# Tuning a minibinder against a DUF4375 protein

A tyrosine sits on one helix of the DUF4375 domain-containing protein from Aliicoccus persicus, in a mostly helical site dotted with acidic side chains. That site is the target of a 94-residue minibinder.

Target sequence: MDKLLVKANATADDKWNRLVDALYSEESFDNVALNHLLTSLDFYNEVASGGFEGVLEAYEEQIDEDGINATKEAIAESLNYIDADRAAGIVSSTFPTLKNAMEKYDRALENRELTQVQEEGFVITFNNVMKKYRNLGEGYLHDKIVNFISENDQELFSIE

Starting binder: MRRRFLREALRRFRAVMRRLFRLVFNAPDDEENEEFKELIYEGHRKYGGDPEAMFLMFLERAPDRLRYYYNQLDEDEQEELLEFVEVLEERLRR

In silico complex, binder last:
């Protein structure tokens, strides 16, 4: 598919809903802007749902296949594409540290050697990154997504 | 210790909810499926896509249709959702 189909009178909410549909569908798109937008929306939803721990969980298969560095670069590239440079910077600079913390935590848990210090360190590491993200301002990424949709309407959508 | 198990349970629940959303959006179009999709859209608007809040909304507003999709999940996924319902019921009793 090349673009998302919408009705001629589609509202901003209708377009957002169509993106949610595309995010969960098994469809693939040959559209660079749409693919970057969908990746950015997926990241937005996952951070809102489960924080940065949730994001790493959602991308576990890709991280296992491609590695943490390729995965963070793909996410950051998409965020940069929609002008969310500050969020991209957080992803690029923190994901290897977050993945390493998660691996240490999981290994200690599996070996039944998890200490209170290790658990506290894990929590602090993820909370610090979430604080950086929240310091971007309430609605930062939401507003970047809304603006990108508005500015690129003809590239993303076609009338049914 | 309890915090460790709760964290893992929430991880699995979020994964099962993502699986359920994919089932809904890849199901054949019919009126009942489209109505359930509208609840998913509403959940993303109201709750930012929070799977726990959305699950509670489905239980309240569309339990029969939720059961229809639940029956399409595999046995392990079904078990994860039922375990989460028990956690919710205990929290609501307080």
């Amino acid at each position: 598919m090349d673009k998302l189909l919408v009705k001629a009178n589609a509202t901003a909410d209708d377009k957002w809903n169509r993106l949610v549909d595309a995010l969960y569908s098994e469809e693939s798109f040959d559209n660079v802007a749409l693919n970057h937008l969908l990746t950015s929306l997926d990241f937005y939803n996952e951070v809102a749902s489960g924080g940065f721990e949730g994001v790493l969980e959602a991308y576990e298969e890709q991280i296992d296949e491609d590695g943490i560095n390729a995965t963070k670069e793909a996410i950051a590239e998409s965020l940069n594409y929609i002008d969310a440079d500050r969020a991209a910077g957080i992803v690029s600079s923190t994901f290897p540290t977050l993945k390493n913390a998660m691996e240490k935590y999981d290994r200690a848990l599996e070996n039944r050697e998890l200490t209170q210090v290790q658990e506290e360190g894990f929590v602090i590491t993820f909370n610090n990154v979430m604080k950086k993200y929240r310091n971007l301002g309430e609605g930062y990424l939401h507003d970047k997504i809304v603006n990108f949709i508005s500015e690129n309407d003809q590239e993303l959508f076609s009338i049914e | 210790m309890r915090r460790r198990f709760l964290r893992e349970a929430l991880r699995r629940f979020r994964a099962v909810m993502r699986r359920l959303f994919r089932l809904v959006f890849n199901a054949p179009d019919d009126e009942e499926n489209e109505e359930f999709k509208e609840l998913i859209y509403e959940g993303h608007r109201k709750y930012g896509g929070d799977p726990e809040a959305m699950f509670l909304m489905f239980l309240e507003r569309a339990p029969d249709r939720l059961r229809y999709y639940y029956n399409q999940l595999d046995e392990d996924e079904q078990e994860e959702l039922l375990e989460f319902v028990e956690v919710l019921e205990e929290r609501l009793r307080r």

All structures and binding outcomes here are computed, and none has been tested at the bench. Each candidate adds mutations to the baseline, the best binder so far, and is compared with it.

## Arg14Glu

Q: Up, down, or flat: how does Arg14Glu affect predicted binding?

A: Far down. Arg14, on binder helix 1, rests against the target's Gly50 and forms a salt bridge with its Glu57. With glutamate there, the model cannot place the binder reliably, plausibly because attraction has become repulsion. Arg14 stays.

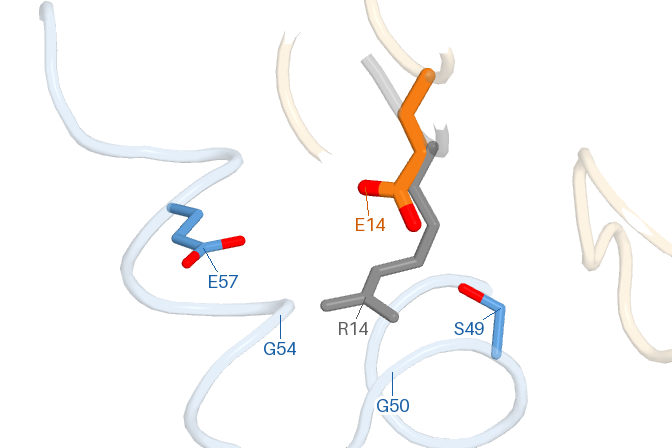
Arg14Glu near target Ser49, Gly50 and Glu57, with the old side chain gray, the new one orange and target residues blue. These views use one predicted model apiece and draw its polar contacts as dashes; the text counts only contacts that most of the models share.

## Arg3Phe

Q: Is Arg3Phe an upgrade?

A: No, more of a predicted sidegrade. Arg3, early in binder helix 1, only grazes the target's Glu119. Phenylalanine lies against target Glu119, Phe122 and Val123, but the added contact brings no clear benefit, and the baseline stands.

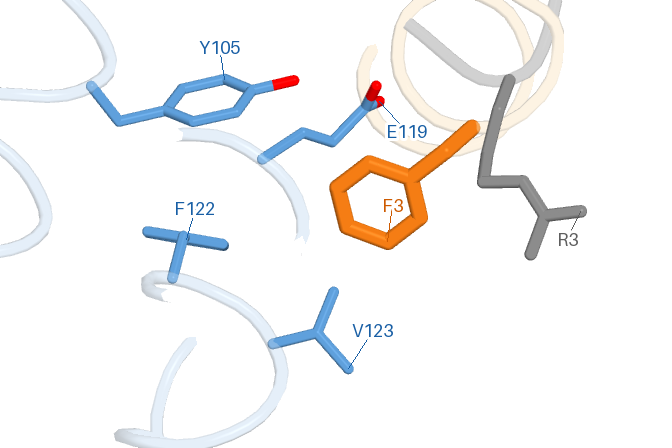
Arg3Phe with target Tyr105, Glu119, Phe122 and Val123.

## Arg3Phe+Tyr41Phe+Glu52Gln

Q: I only have budget for candidates that improve binding. Does Arg3Phe+Tyr41Phe+Glu52Gln qualify?

A: It qualifies; predicted binding goes up, and all three mutations enter the baseline. Phe3 meets the target's Tyr105 and Val123. On binder helix 2, Phe41 gives up tyrosine's hydrogen bond to target Asp21 but stays against Asn17 and Val20. Position 52, on helix 3, has no lasting target contact before or after. Arg3Phe alone is neutral, so the other mutations probably matter, though neither is isolated.

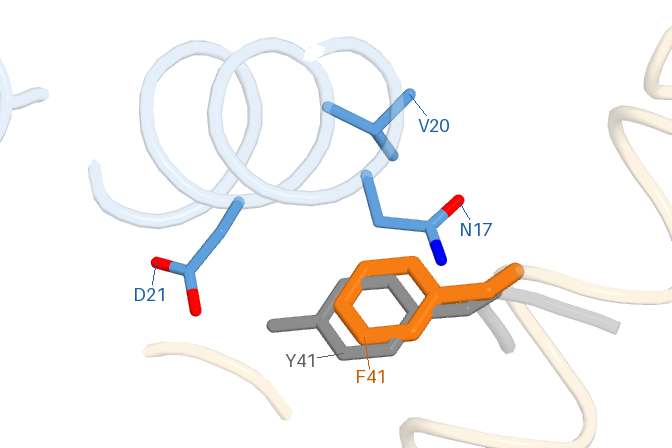
Tyr41Phe with target Asn17, Val20 and Asp21.

## Asn26Gln

Q: Does Asn26Gln weaken or strengthen the binder's grip?

A: It strengthens the modeled grip and is carried forward. Both amides at this helix 1 position hydrogen-bond to the backbone of the target's Tyr24. Glutamine also touches target Ser25 and hydrogen-bonds to Glu26, so its extra reach is the likely advantage.

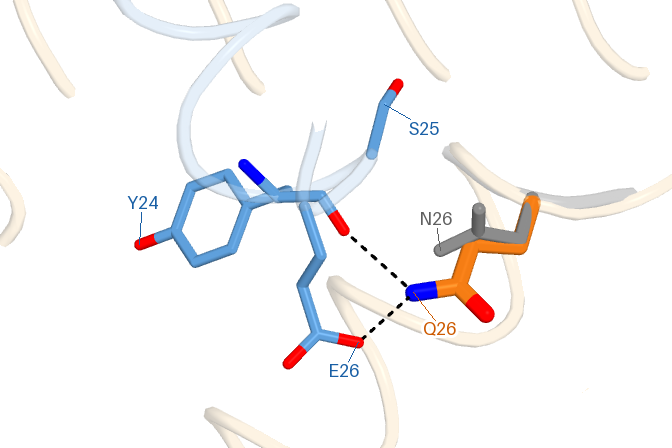
Asn26Gln with target Tyr24, Ser25 and Glu26.

## Arg7Tyr+Phe21Ile+Arg45Ser

Q: What would you expect from Arg7Tyr+Phe21Ile+Arg45Ser?

A: Expect weaker binding, likely. On helix 1, Tyr7 keeps contact with the target's Tyr105 and Phe122 but loses arginine's salt bridges to Glu53 and Asp106, while Ile21 still meets target Tyr24. On helix 2, Ser45 drops a salt bridge to target Asp13 and a hydrogen bond to Asn17. Lost charge pairing may be the cause, though no single mutation can be blamed. None is kept.

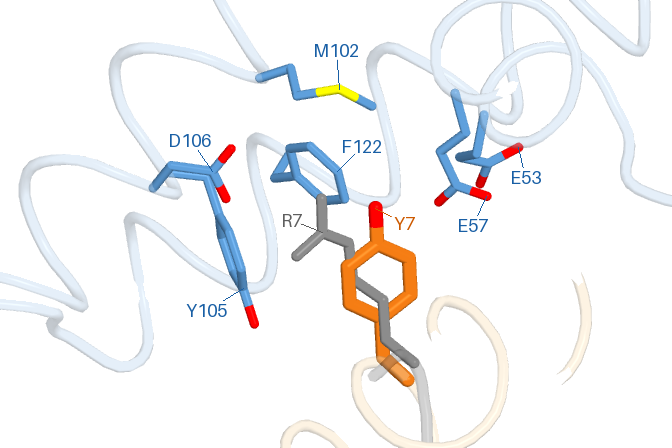
Arg7Tyr with target Glu53, Tyr105, Asp106 and Phe122.

## Arg4Ser

Q: Will the target be bound less tightly after Arg4Ser?

A: No, more tightly, the model predicts, so Ser4 joins the baseline. This helix 1 position still touches the target's Leu109 but loses its salt bridge to Glu119, and the binder's Glu8 ends up near the like-charged target Asp106. These contacts do not explain the gain.

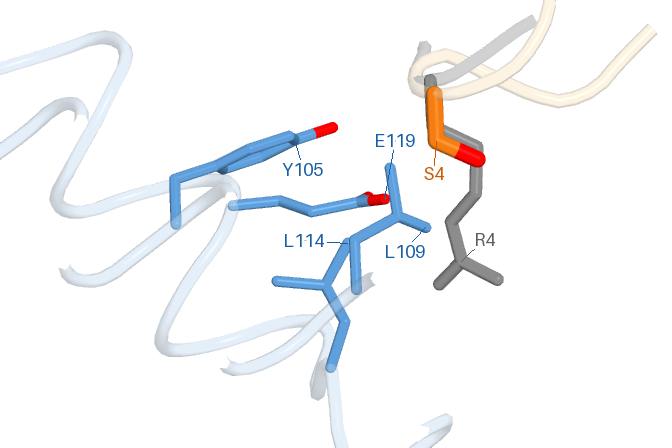
Arg4Ser with target Leu109, Leu114 and Glu119.

## Arg22Gln+Phe41Trp+Arg45Lys

Q: Up, down, or flat: where does Arg22Gln+Phe41Trp+Arg45Lys take predicted binding?

A: Down, so the baseline holds. Gln22, on helix 1, stays against the target's Tyr24 but loses the salt bridge to Glu26. Trp41 keeps its packing and adds a hydrogen bond to the backbone of target Asn17, while Lys45 turns a glancing contact with target Asp13 into a salt bridge. The lost bridge or tryptophan's bulk might outweigh these additions.

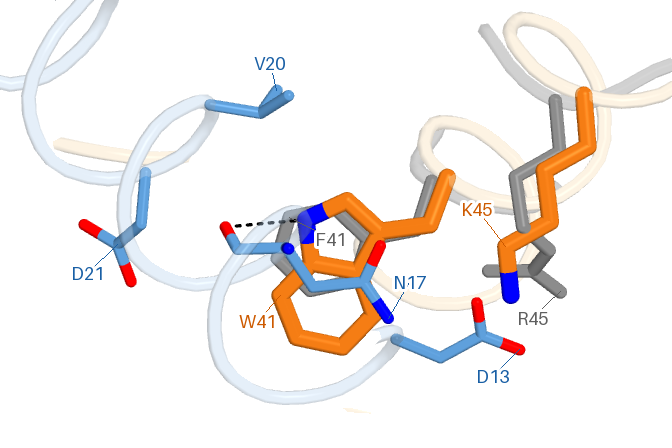
Phe41Trp+Arg45Lys with target Asp13, Asn17, Val20 and Asp21.

## Arg7Asn+Arg14Ala+His44Ile

Q: Is Arg7Asn+Arg14Ala+His44Ile an upgrade?

A: No, a large predicted downgrade, and it is discarded. The shorter Asn7 and Ala14 fall out of steady contact, removing salt bridges to the target's Glu53, Asp106 and Glu57. On helix 2, Ile44 retains target Val20 but loses histidine's packing and hydrogen bond with Tyr24. The binder also shifts position, perhaps because several polar anchors vanish together.

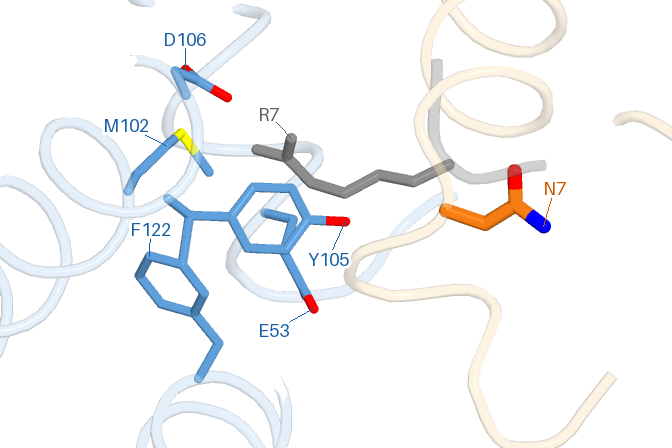
Arg7Asn with target Glu53, Tyr105, Asp106 and Phe122.

## Phe41Lys

Q: My budget covers only improved binders. Does Phe41Lys qualify?

A: It doesn't; predicted binding falls sharply. Lysine still touches the target's Asn17 and gains a salt bridge to Asp21, but loses Val20. The charge pair seems a poor trade for a ring against a hydrophobic side chain. Phe41 stays.

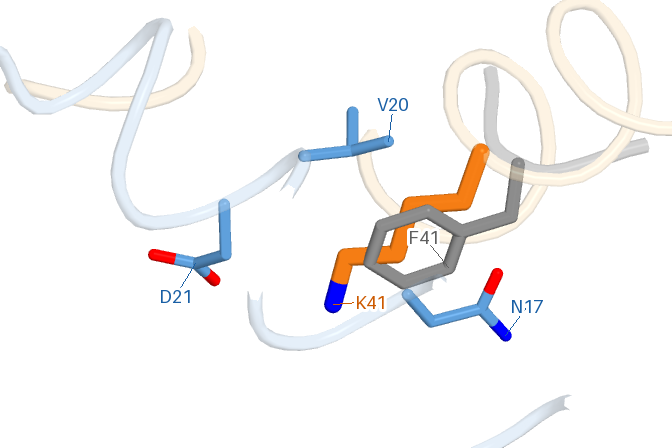
Phe41Lys with target Asn17, Val20 and Asp21.

## Arg2Gln

Q: Would Arg2Gln loosen or tighten the grip?

A: Neither; the computed grip is essentially unchanged. Arg2 sits in a binder loop and only brushes the target's Glu119, so little seems lost when glutamine makes no lasting contact. The baseline stands.

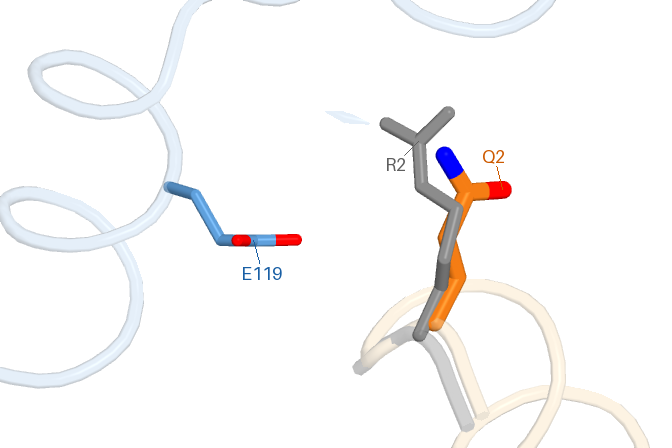
Arg2Gln with target Glu119.

## Arg14Lys+Arg22Tyr+Arg45His

Q: What would you expect if Arg14Lys+Arg22Tyr+Arg45His were tested against the target?

A: Expect much weaker binding, probably. In the baseline, Arg14 and Arg22 pair with the target's Glu57 and Glu26, respectively, while Arg45 skims Asp13 and Asn17. The candidate has no reliable modeled placement and is dropped. Keeping a positive charge at position 14 does not rescue this combination, though lysine itself may not be at fault.

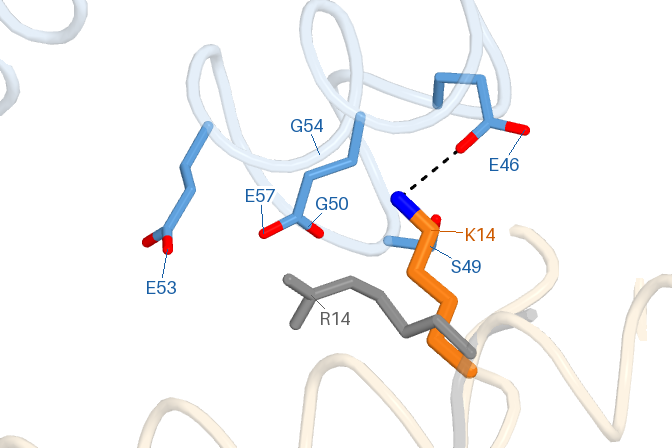
Arg14Lys with target Ser49, Gly50, Glu53 and Glu57.

## Phe25Leu

Q: Will the target be held less tightly after Phe25Leu?

A: No, about equally tightly in the model. Leucine at this helix 1 position loses the target's Asp21 but stays against Tyr24, while other contacts come and go. A smaller hydrophobic side chain appears sufficient, but the baseline keeps Phe25.

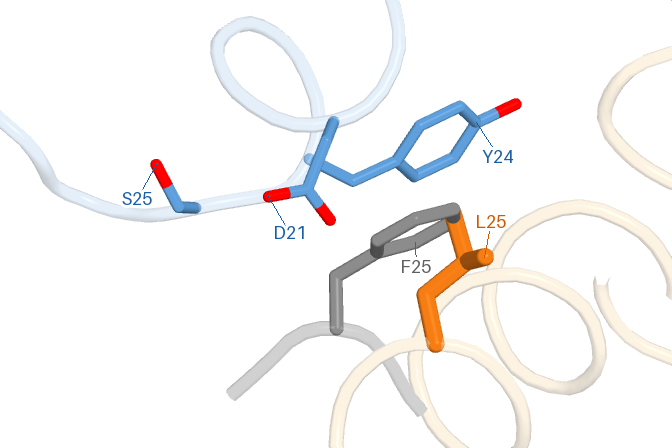
Phe25Leu with target Asp21, Tyr24 and Ser25.

## Arg7Leu+Glu8Asn+Phe41Leu

Q: Up, down, or flat: what does Arg7Leu+Glu8Asn+Phe41Leu do to predicted binding?

A: Steeply down, and nothing is kept. Leu7 touches the target's Tyr105 and Phe122 but cannot form salt bridges with Glu53 and Asp106, and the binder's Phe3 loses both aromatic partners. Asn8 removes a negative charge near target Asp106, and Leu41 still meets target Asn17 and Val20. The missing bridges and the missing ring at position 41 are both suspects.

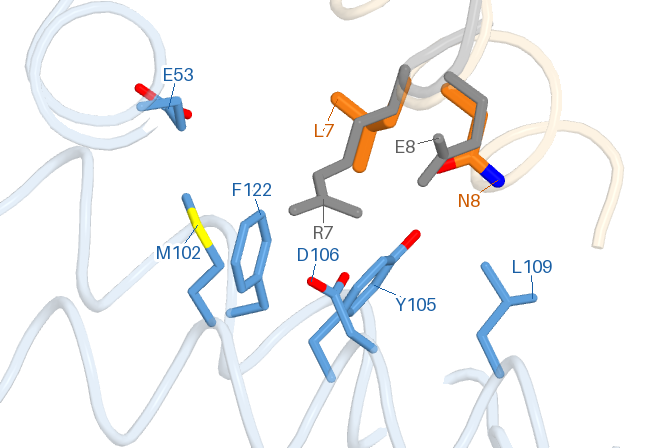
Arg7Leu+Glu8Asn with target Glu53, Tyr105, Asp106, Leu109 and Phe122.

## Glu8Thr

Q: Is Glu8Thr an upgrade?

A: No, the prediction is a sidegrade. Threonine removes the helix 1 charge beside the target's Asp106 and only brushes Leu109. Any repulsion there apparently costs little, and Glu8 remains.

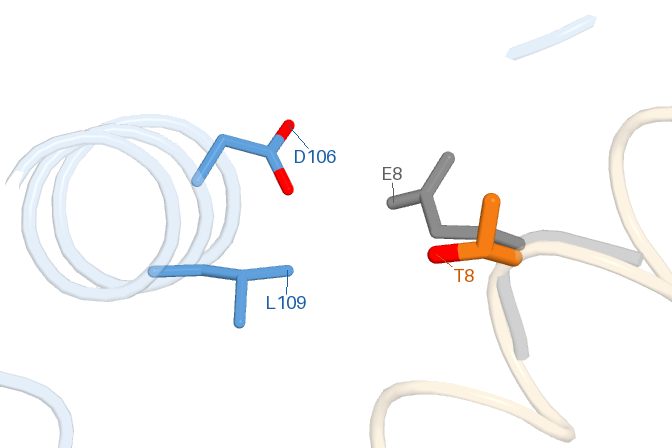
Glu8Thr with target Asp106 and Leu109.

## Pro51Leu

Q: If I can only pay for better binding, does Pro51Leu qualify?

A: It qualifies; predicted binding rises, and Leu51 enters the baseline. Both residues at this helix 3 position touch the target's Ser49, but leucine adds a backbone hydrogen bond to it. Proline lacks a backbone NH, which may explain the difference. The binder's Arg14 and Asp50 also settle against Ser49.

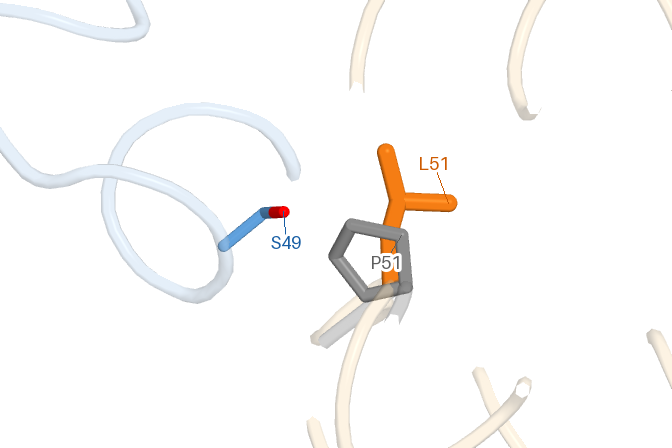
Pro51Leu with target Ser49.

## Phe41Val

Q: Does Phe41Val weaken or strengthen the grip?

A: It greatly weakens the predicted grip, so Phe41 stays. Valine still touches the target's Asn17 and Val20 but no longer reaches Asp21, and the binder's Arg14 and Asp50 lose target Ser49. A short, branched side chain probably covers this patch less well than a ring.

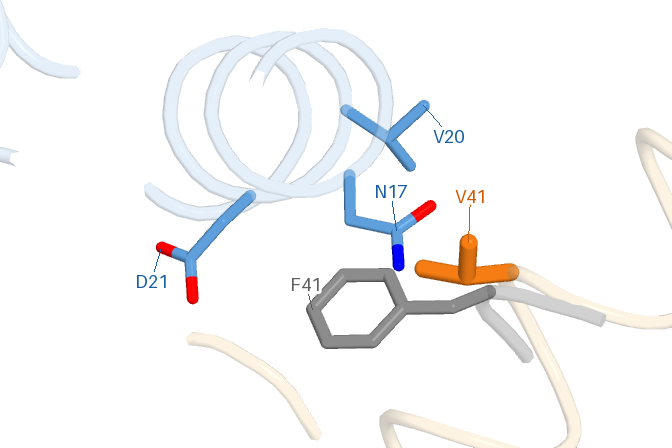
Phe41Val with target Asn17, Val20 and Asp21.

## What this target wants

The best design carries Arg3Phe+Arg4Ser+Asn26Gln+Tyr41Phe+Pro51Leu+Glu52Gln. It is predicted to bind far better than the starting binder, with a confidently modeled interface.

Final binder: MRFSFLREALRRFRAVMRRLFRLVFQAPDDEENEEFKELIFEGHRKYGGDLQAMFLMFLERAPDRLRYYYNQLDEDEQEELLEFVEVLEERLRR

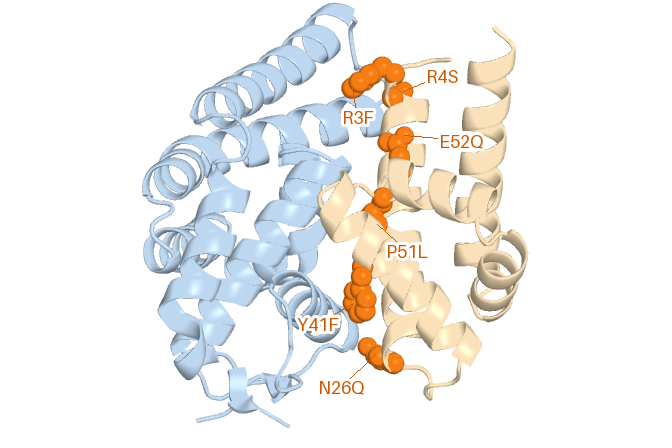
The final complex, with the target pale blue, the binder pale orange and side chains that differ from the start as orange spheres.

The predictions favor arginines along binder helix 1 facing the target's acids: Arg7 at Glu53 and Asp106, Arg14 at Glu57, and Arg18 at Glu46 and Glu57. Every candidate that replaces Arg7 or Arg14 fares worse, although only Arg14Glu is tried alone, and the case for Arg18 rests on contacts.

They also favor phenylalanine at binder position 41, over the target's Asn17 and Val20. Around the target's Tyr24, the preferred binder offers hydrophobic side chains at 21 and 25 and hydrogen bonds from His44 and Gln26. Elsewhere on the binder, a small serine suits position 4, Phe3 fits a largely hydrophobic patch without helping by itself, and Leu51 frees the backbone to bond with target Ser49.

The models argue against an acid at binder position 14, lysine or valine at 41, and removing several salt bridges at once. They also suggest judging each charge pair by its setting: Phe41Lys gains one and fares far worse, while Arg4Ser loses one and improves.